The starting design is a 65-residue, four-helix minibinder against a nuclear transport factor 2 family protein from Alphaproteobacteria. It lays helices 3 and 4 across the target's β-sheet, while helix 1 rests against a target helix.

Target sequence: MTTKQRYPRRLAMMAAPLGSLSAGAALAAGPDNVTALNKDKVAEALGAWMNGTGNITDLFADSIRWTIVGGSLIAGTTTGKRVLIDKILQPFAARFAESSDKFRPVAIRGIYADGDVVVAMFDGQGTANDGKPYANTYAWFLTFRDGRVAEATAFFDSFAFDAFWRRVAPKP

Starting design: DLAADRAAAQRRAREVMKRLVENGEKPTPEERELLRKTGWFEAAAFMLRRGLRKPFDAFFDLFFR

Predicted starting complex, target first:
Amino acid sequence: MTTKQRYPRRLAMMAAPLGSLSAGAALAAGPDNVTALNKDKVAEALGAWMNGTGNITDLFADSIRWTIVGGSLIAGTTTGKRVLIDKILQPFAARFAESSDKFRPVAIRGIYADGDVVVAMFDGQGTANDGKPYANTYAWFLTFRDGRVAEATAFFDSFAFDAFWRRVAPKP
Amino acid sequence: DLAADRAAAQRRAREVMKRLVENGEKPTPEERELLRKTGWFEAAAFMLRRGLRKPFDAFFDLFFR
């Protein structure tokens, strides 16, 4: 998942007049407000990914610990956002490089937050390089620290993932 | 067939997890390994350890059905 974020700074500032209100809410934040803030960050990041207007990795801390559970070909723990991008996200995105229908969330099933923890469940879909679909359902278990995701656990159907992974070659 | 074996393991893990939660049972050692290998143990443990019942119920319904 190596999507460039292409918002011009001036345009983004003009399109977000509620930014001052959000800043004010953050300054007044208690524990319940932190819950709402983290939930909203995840909802906004997933929505931007769905719409092609954001890079989901902007949500991640540079030191993120990303664990993929289960028995898939990419299962395991990756430490560091750069490593995660290079080992997992870029090779995954490369399997859609020749498609105009990139992998993205297509339905948000639920977003649940409690303090620093957010659980997000969504369906993802894209047309792979071979012209055939890849679809899966994901649960992301996110722990925030300093306004970014510091630890994450990802759950998805490993059978569907491995079939896709073996079927589709990555492209530059 | 390895791909069919993995699909069967996922279905078995969902059925095991449903029984354990509904009946308040402890998993056998074999069931614990199955839940670990499919990722169900880690996902459920994350939510239950933190008292996140609503997302746990939603997770169970989504991935079981």
């Amino acid at each position: 998942m190596t999507t460039k974020q292409r918002y011009p700074r001036r345009l983004a500032m003009m399109a977000a007049p509620l930014g001052s209100l959000s800043a004010g809410a953050a300054l007044a934040a208690g524990p319940d407000n932190v819950t709402a803030l983290n939930k909203d960050k995840v909802a906004e990041a997933l929505g931007a990914w769905m719409n092609g207007t954001g890079n989901i990795t902007d949500l991640f801390a540079d030191s993120i610990r990303w664990t993929i559970v289960g028995g898939s070909l990419i299962a395991g723990t990756t430490t560091g956002k750069r490593v995660l991008i290079d080992k997992i996200l870029q090779p995954f995105a490369a399997r859609f490089a020749e498609s105009s229908d990139k992998f993205r969330p297509v339905a948000i099933r639920g977003i649940y937050a409690d303090g620093d923890v957010v659980v997000a469940m969504f369906d993802g879909q894209g047309t792979a390089n071979d012209g055939k679909p890849y679809a899966n359902t994901y649960a992301w278990f996110l722990t925030f620290r300093d306004g970014r995701v510091a630890e994450a656990t990802a759950f998805f159907d490993s059978f569907a993932f491995d079939a896709f992974w073996r079927r589709v070659a990555p492209k530059p | 067939d390895l791909a069919a074996d993995r699909a069967a393991a996922q279905r078995r893990a969902r059925e095991v997890m449903k029984r354990l939660v509904e009946n308040g049972e402890k998993p056998t050692p074999e069931e614990r390994e199955l839940l670990r290998k499919t990722g169900w143990f880690e996902a459920a443990a994350f939510m239950l350890r933190r008292g996140l019942r609503k997302p746990f119920d939603a997770f169970f319904d989504l991935f079981f059905r």

The binder's Ala43, Phe46, Met47, Pro55, Phe59 and Phe63 cover a largely hydrophobic patch that includes the target's Val117, Val119, Met121, Ala139, Phe141 and Phe155. All structures and outcomes here are computed rather than measured, and real binding may differ. Each step mutates the best design so far, the parent.

We begin with G39N/A58V, which is predicted to bind the target far worse. In the parent, the binder's loop residue Gly39 grazes target Val69, Gly70 and Phe155, and Ala58 sits against target Tyr112 and Met121. The variant cannot be placed reliably. Both mutations add bulk, so crowding is plausible, but either could be responsible.

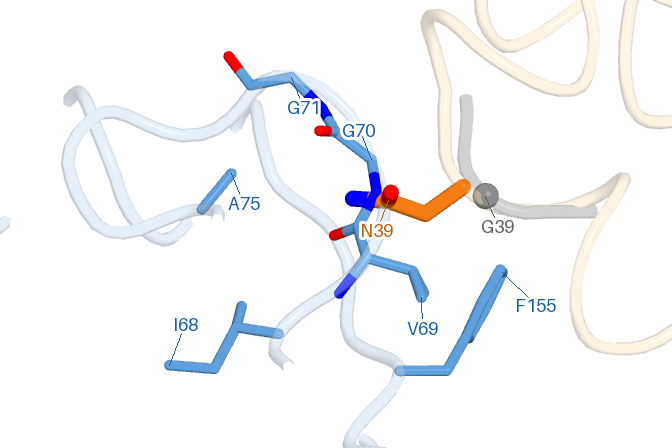
G39N is overlaid on the parent's pose, with the old residue gray, the new one orange, and target residues, including Val69, Gly70 and Phe155, blue. Here and below, any dashes link polar atoms that lie close in one sampled model; the text goes by what most predictions agree on, which may be fewer bonds.

Applied to the parent, R6Q/W40Y is predicted to favor binding. Arg6 in helix 1 forms a salt bridge with target Asp162 but lies near target Arg166. Glutamine hydrogen-bonds to the aspartate and presumably avoids the repulsion. Tyr40 leans on target Phe155 as the tryptophan did, and the binder's Ala43 now reaches that ring too. The contributions cannot be separated, and both mutations go forward.

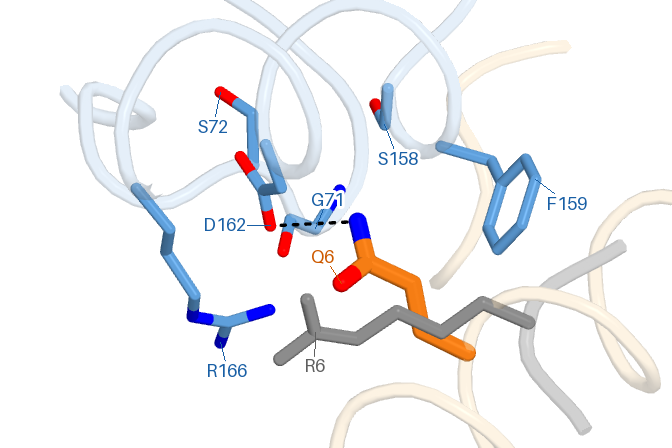
R6Q is shown with target Ser158, Phe159, Asp162 and Arg166.

Variant F46I behaves in the model as a weaker binder. Phe46 in helix 3 spans target Val117 and Phe141, whereas isoleucine keeps Phe141 and trades Val117 for Thr153. Although the binder's Arg50 picks up the valine, the broad ring probably covers this stretch of sheet better. Phe46 stays.

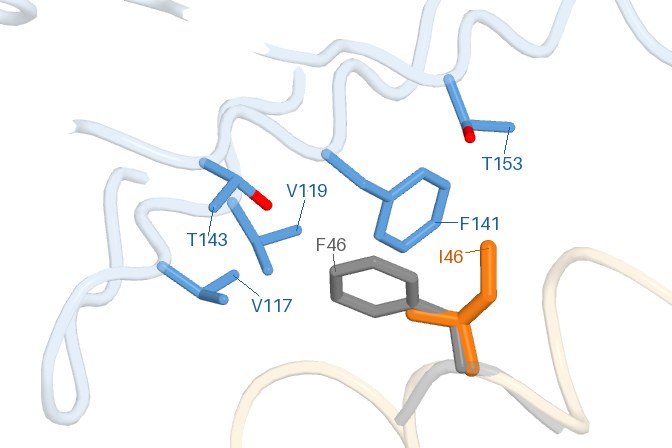
F46I is shown with target Val117, Phe141 and Thr153.

With A58I/F59R, the prediction is much poorer binding. The parent's Ala58 touches target Tyr112 and Met121, and its helix 4 neighbor Phe59 nestles among target Met121, Ala139, Phe141 and Phe155. No dependable pose emerges for the variant. Burying a charge in that nonpolar pocket is a likely cost, though the larger residue at 58 may contribute.

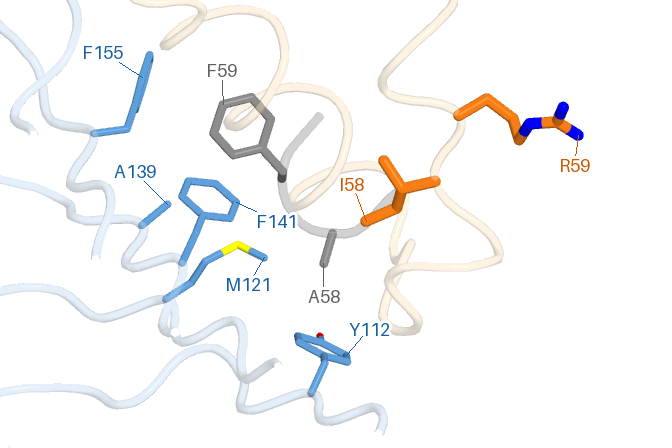
A58I and F59R are overlaid on the parent's pose beside target Tyr112, Met121, Phe141 and Phe155.

Introduced into the parent, L52V/L62E is expected to disfavor binding strongly. Leu52, in the loop before helix 4, rests on target Asp114, and Leu62 lies against target Arg109, Met121 and Thr137. The model no longer settles on a placement. Glutamate might seem a partner for the arginine, but it also removes nonpolar surface, and its effect is entangled with that of the valine.

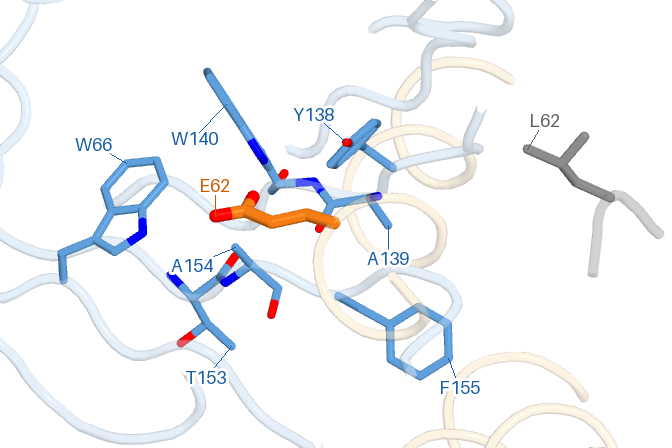
L62E is overlaid on the parent's pose, with target Tyr138, Ala139, Trp140 and Phe155 among the residues drawn.

Variant L52F comes out as a severely compromised binder in the prediction. The ring keeps leucine's contact with target Asp114 and adds target Val117 and Val119. That looks like a gain, so the contacts do not explain the result.

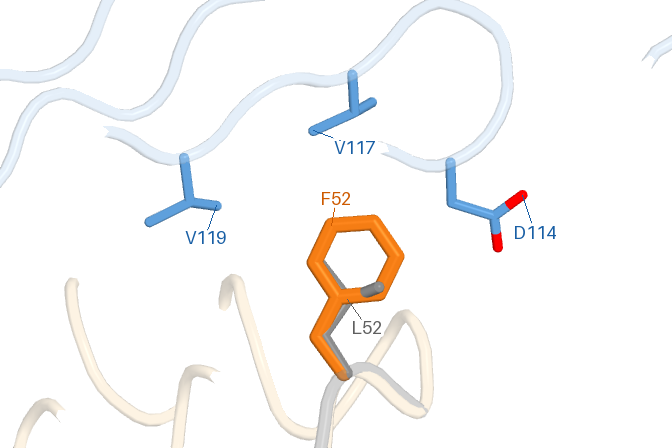
L52F is shown with target Asp114, Val117 and Val119.

As for L52N, it is predicted to bind far worse than the parent. Leucine's packing against target Asp114 gives way to an uncertain pose, even though asparagine could in principle hydrogen-bond to an aspartate. Taken with the valine and phenylalanine variants, this suggests that the loop needs both leucine's shape and its nonpolar character.

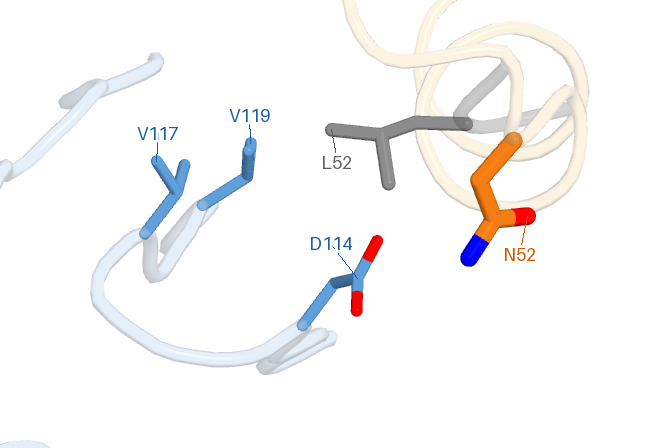
L52N is shown beside target Asp114, Val117 and Val119.

Applied to the parent, Q10I/A58L disfavors predicted binding. Gln10 in helix 1 only brushes target Ser158, while isoleucine meets target Phe159. Leu58 retains alanine's contacts with target Tyr112 and Met121 and extends to Arg109, but the binder's Leu62 loses target Thr137. Extra bulk may nudge helix 4 out of its seat, though neither mutation is tested alone. The parent remains R6Q/W40Y.

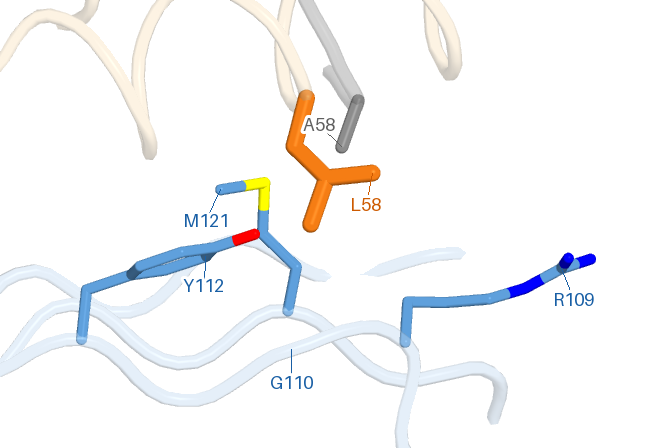
A58L is shown with target Arg109, Tyr112 and Met121.

Variant Q6P is modelled as a greatly improved binder. Glutamine's hydrogen bond to target Asp162 is replaced by proline packing against target Phe159 and Ala163. The binder's Thr38 also gains Phe159, while its Lys54 leaves target Tyr112. Proline is often tolerated near the start of a helix, and its compact nonpolar ring seems to suit this surface better than arginine or glutamine. Pro6 joins Tyr40 in the new parent.

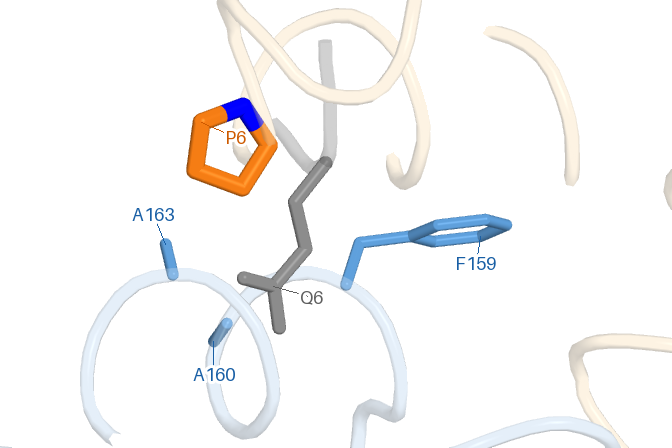
Q6P is shown with target Phe159, Ala160 and Ala163, the old binder superimposed on the new pose.

For P55D/F59L, the expectation is far weaker binding. Pro55 in helix 4 sits on target Tyr112 and Val119, and Phe59 fills the hydrophobic pocket next door. The variant has no trustworthy pose. A carboxylate against that nonpolar surface is probably costly, but leucine may also fit the pocket poorly.

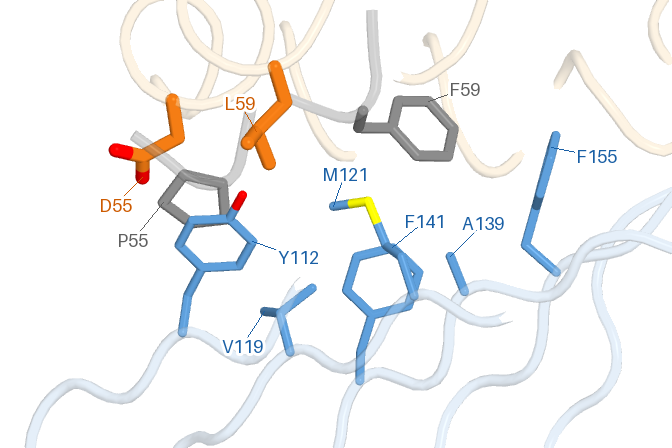
P55D and F59L are overlaid on the parent's pose near target Tyr112, Val119, Met121 and Phe141.

Made in the parent, Q10E/F46L strongly disfavors computed binding. Gln10, which now lies against target Asp157, becomes a glutamate that hydrogen-bonds to target Ser158 and the Gly71 backbone. The pose shifts, and Leu46 makes no lasting contact where phenylalanine held target Val117 and Phe141. As with F46I, losing the ring is a plausible cause, though here it is not isolated.

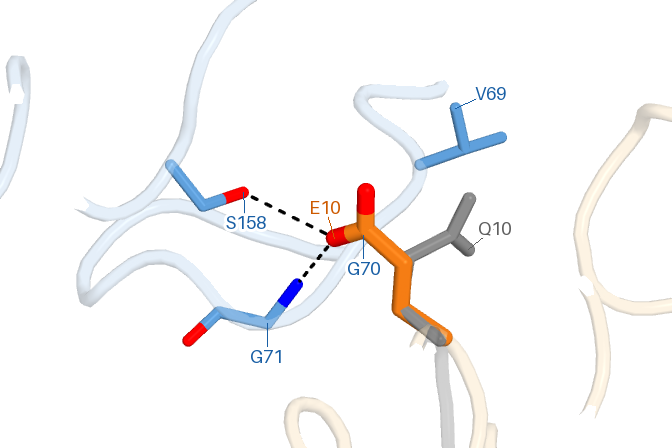
Q10E is shown with target Gly71 and Ser158, the old binder superimposed on the new pose.

Variant E42D behaves as a poorer binder in the model. Glu42 in helix 3 touches target Val69 and hydrogen-bonds to the backbone of target Gly70. Aspartate keeps the packing but loses the bond, and the binder's Pro6 slips off target Ala163. Since the charge is unchanged, reach appears to be what matters.

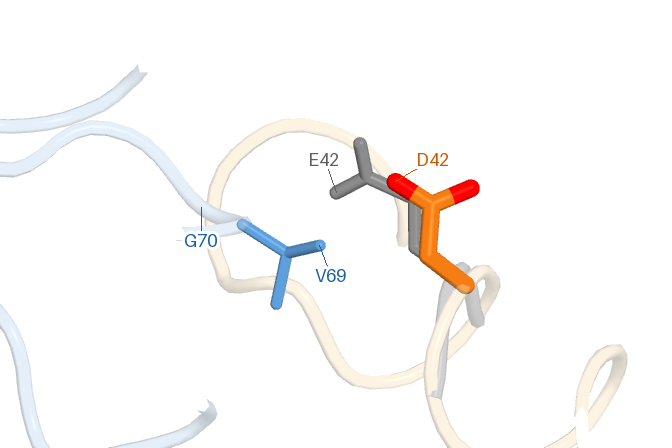
E42D is shown with target Val69 and Gly70.

Turning to E42V/P55V, we get much worse predicted binding. Val42 still meets target Val69, but its side chain cannot hydrogen-bond to Gly70. Val55 keeps proline's partners, target Tyr112 and Val119. In helix 1, Pro6, Ala9 and Gln10 lose target Ala163, Phe159 and Asp157 respectively, while Ala7 gains Phe159. One or both mutations may therefore disturb the binder's seating some distance away.

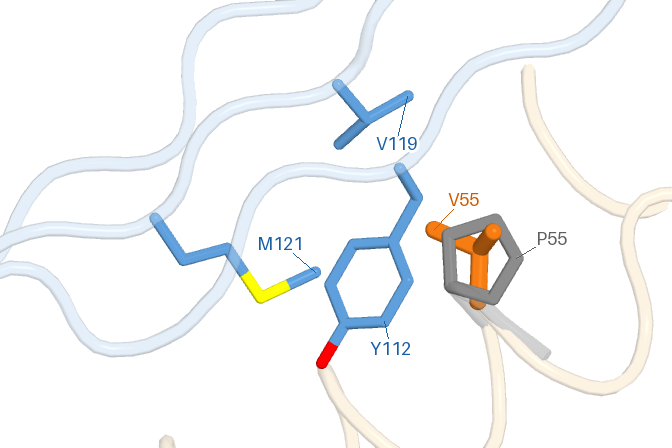
P55V is shown with target Tyr112, Val119 and Met121.

Applied to the parent, F59I is about neutral for predicted binding. Isoleucine touches the same target residues as phenylalanine: Met121, Ala139, Phe141 and Phe155. Elsewhere, the binder's Leu2 gains target Phe159, Arg50 forms a salt bridge with target Asp116, Lys54 replaces Ala58 on target Tyr112, and Phe63 loses target Ala139. The pocket apparently does not require an aromatic ring, but with no clear gain the parent keeps Phe59.

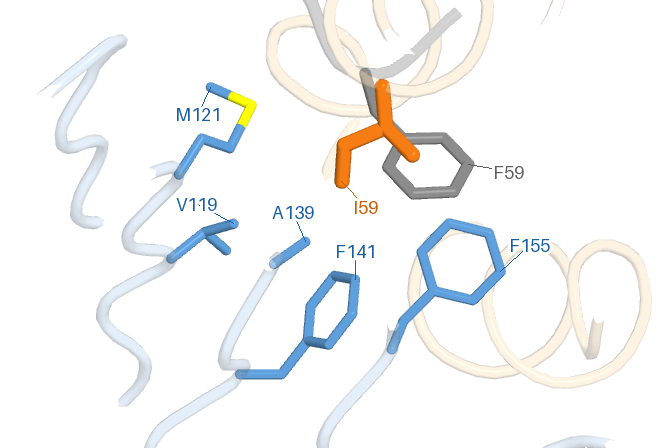
F59I is shown with target Met121, Ala139, Phe141 and Phe155.

Variant M47Q/F59N is computed to be a much weaker binder. The parent's Met47 and Phe59 both press on target Phe141, and with amides in their place the model finds no convincing arrangement. Polar groups would presumably shed water here without finding hydrogen-bond partners in return.

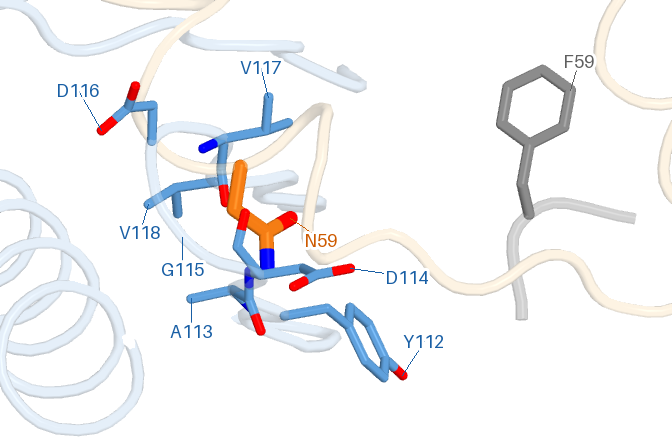
F59N is overlaid on the parent's pose, with target residues Tyr112 through Val118 drawn.

With A3R/K26E, the design is predicted to bind better, and both mutations are kept. Ala3 scarcely reaches target Arg166, whereas arginine lies against it despite the like charge. Lys26, in a binder loop, has no stable partner, while glutamate contacts target Met14. The pose shifts, and the target's N-terminal helical segment meets helix 1, with binder Met17 on target Leu11 and binder Val21 on target Tyr7 and Pro8. Meanwhile Tyr40 leaves target Phe155 and Ala58 leaves target Met121. The new surface may outweigh those losses, but neither mutation can be credited alone.

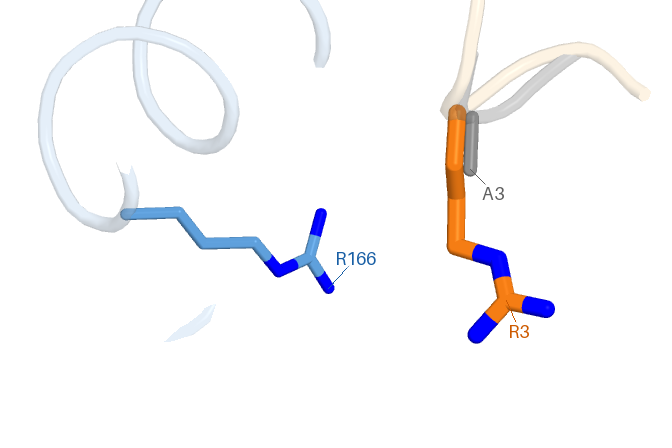
A3R is shown with target Arg166, the old binder superimposed on the new pose.

The best design overall is thus A3R/R6P/K26E/W40Y relative to the start. It is predicted to bind far better than the starting design, with a confidently modelled interface.

Final design: DLRADPAAAQRRAREVMKRLVENGEEPTPEERELLRKTGYFEAAAFMLRRGLRKPFDAFFDLFFR

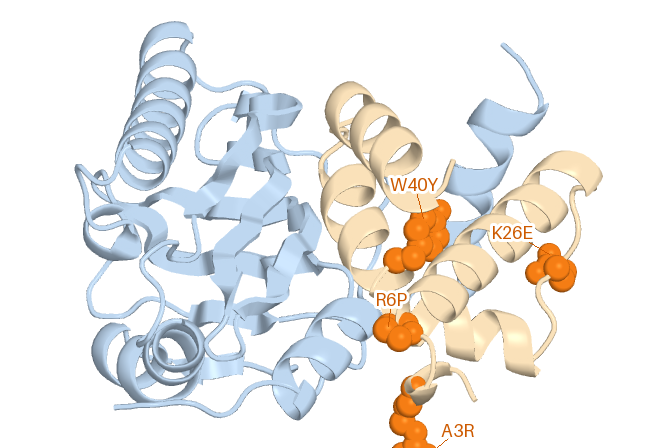
The whole final complex is shown with the target pale blue, the binder pale orange, and side chains that differ from the start as orange spheres.

What the predictions favor for this target is, first, nonpolar cover for its sheet, supplied by the binder's Ala43, Phe46, Met47, Pro55, Phe59, Leu62 and Phe63. Among the residues tried, binder position 46 does best with phenylalanine, 52 with leucine, and 59 with either phenylalanine or isoleucine. At the edges, they favor proline at 6 against target Phe159 and Ala163, and glutamate at 42 beside target Val69. The final model also holds the target's N-terminal segment through binder residues including Met17, Val21, Glu26 and Tyr40, with a salt bridge from Asp57 to target Arg9, although no step tests that surface separately.

The predictions argue against shortening the binder's Glu42 or replacing its Leu52. They also caution against polar or charged side chains at binder positions 47, 55, 59 and 62, and against extra bulk at 39 and 58, though that evidence comes entirely from paired mutations.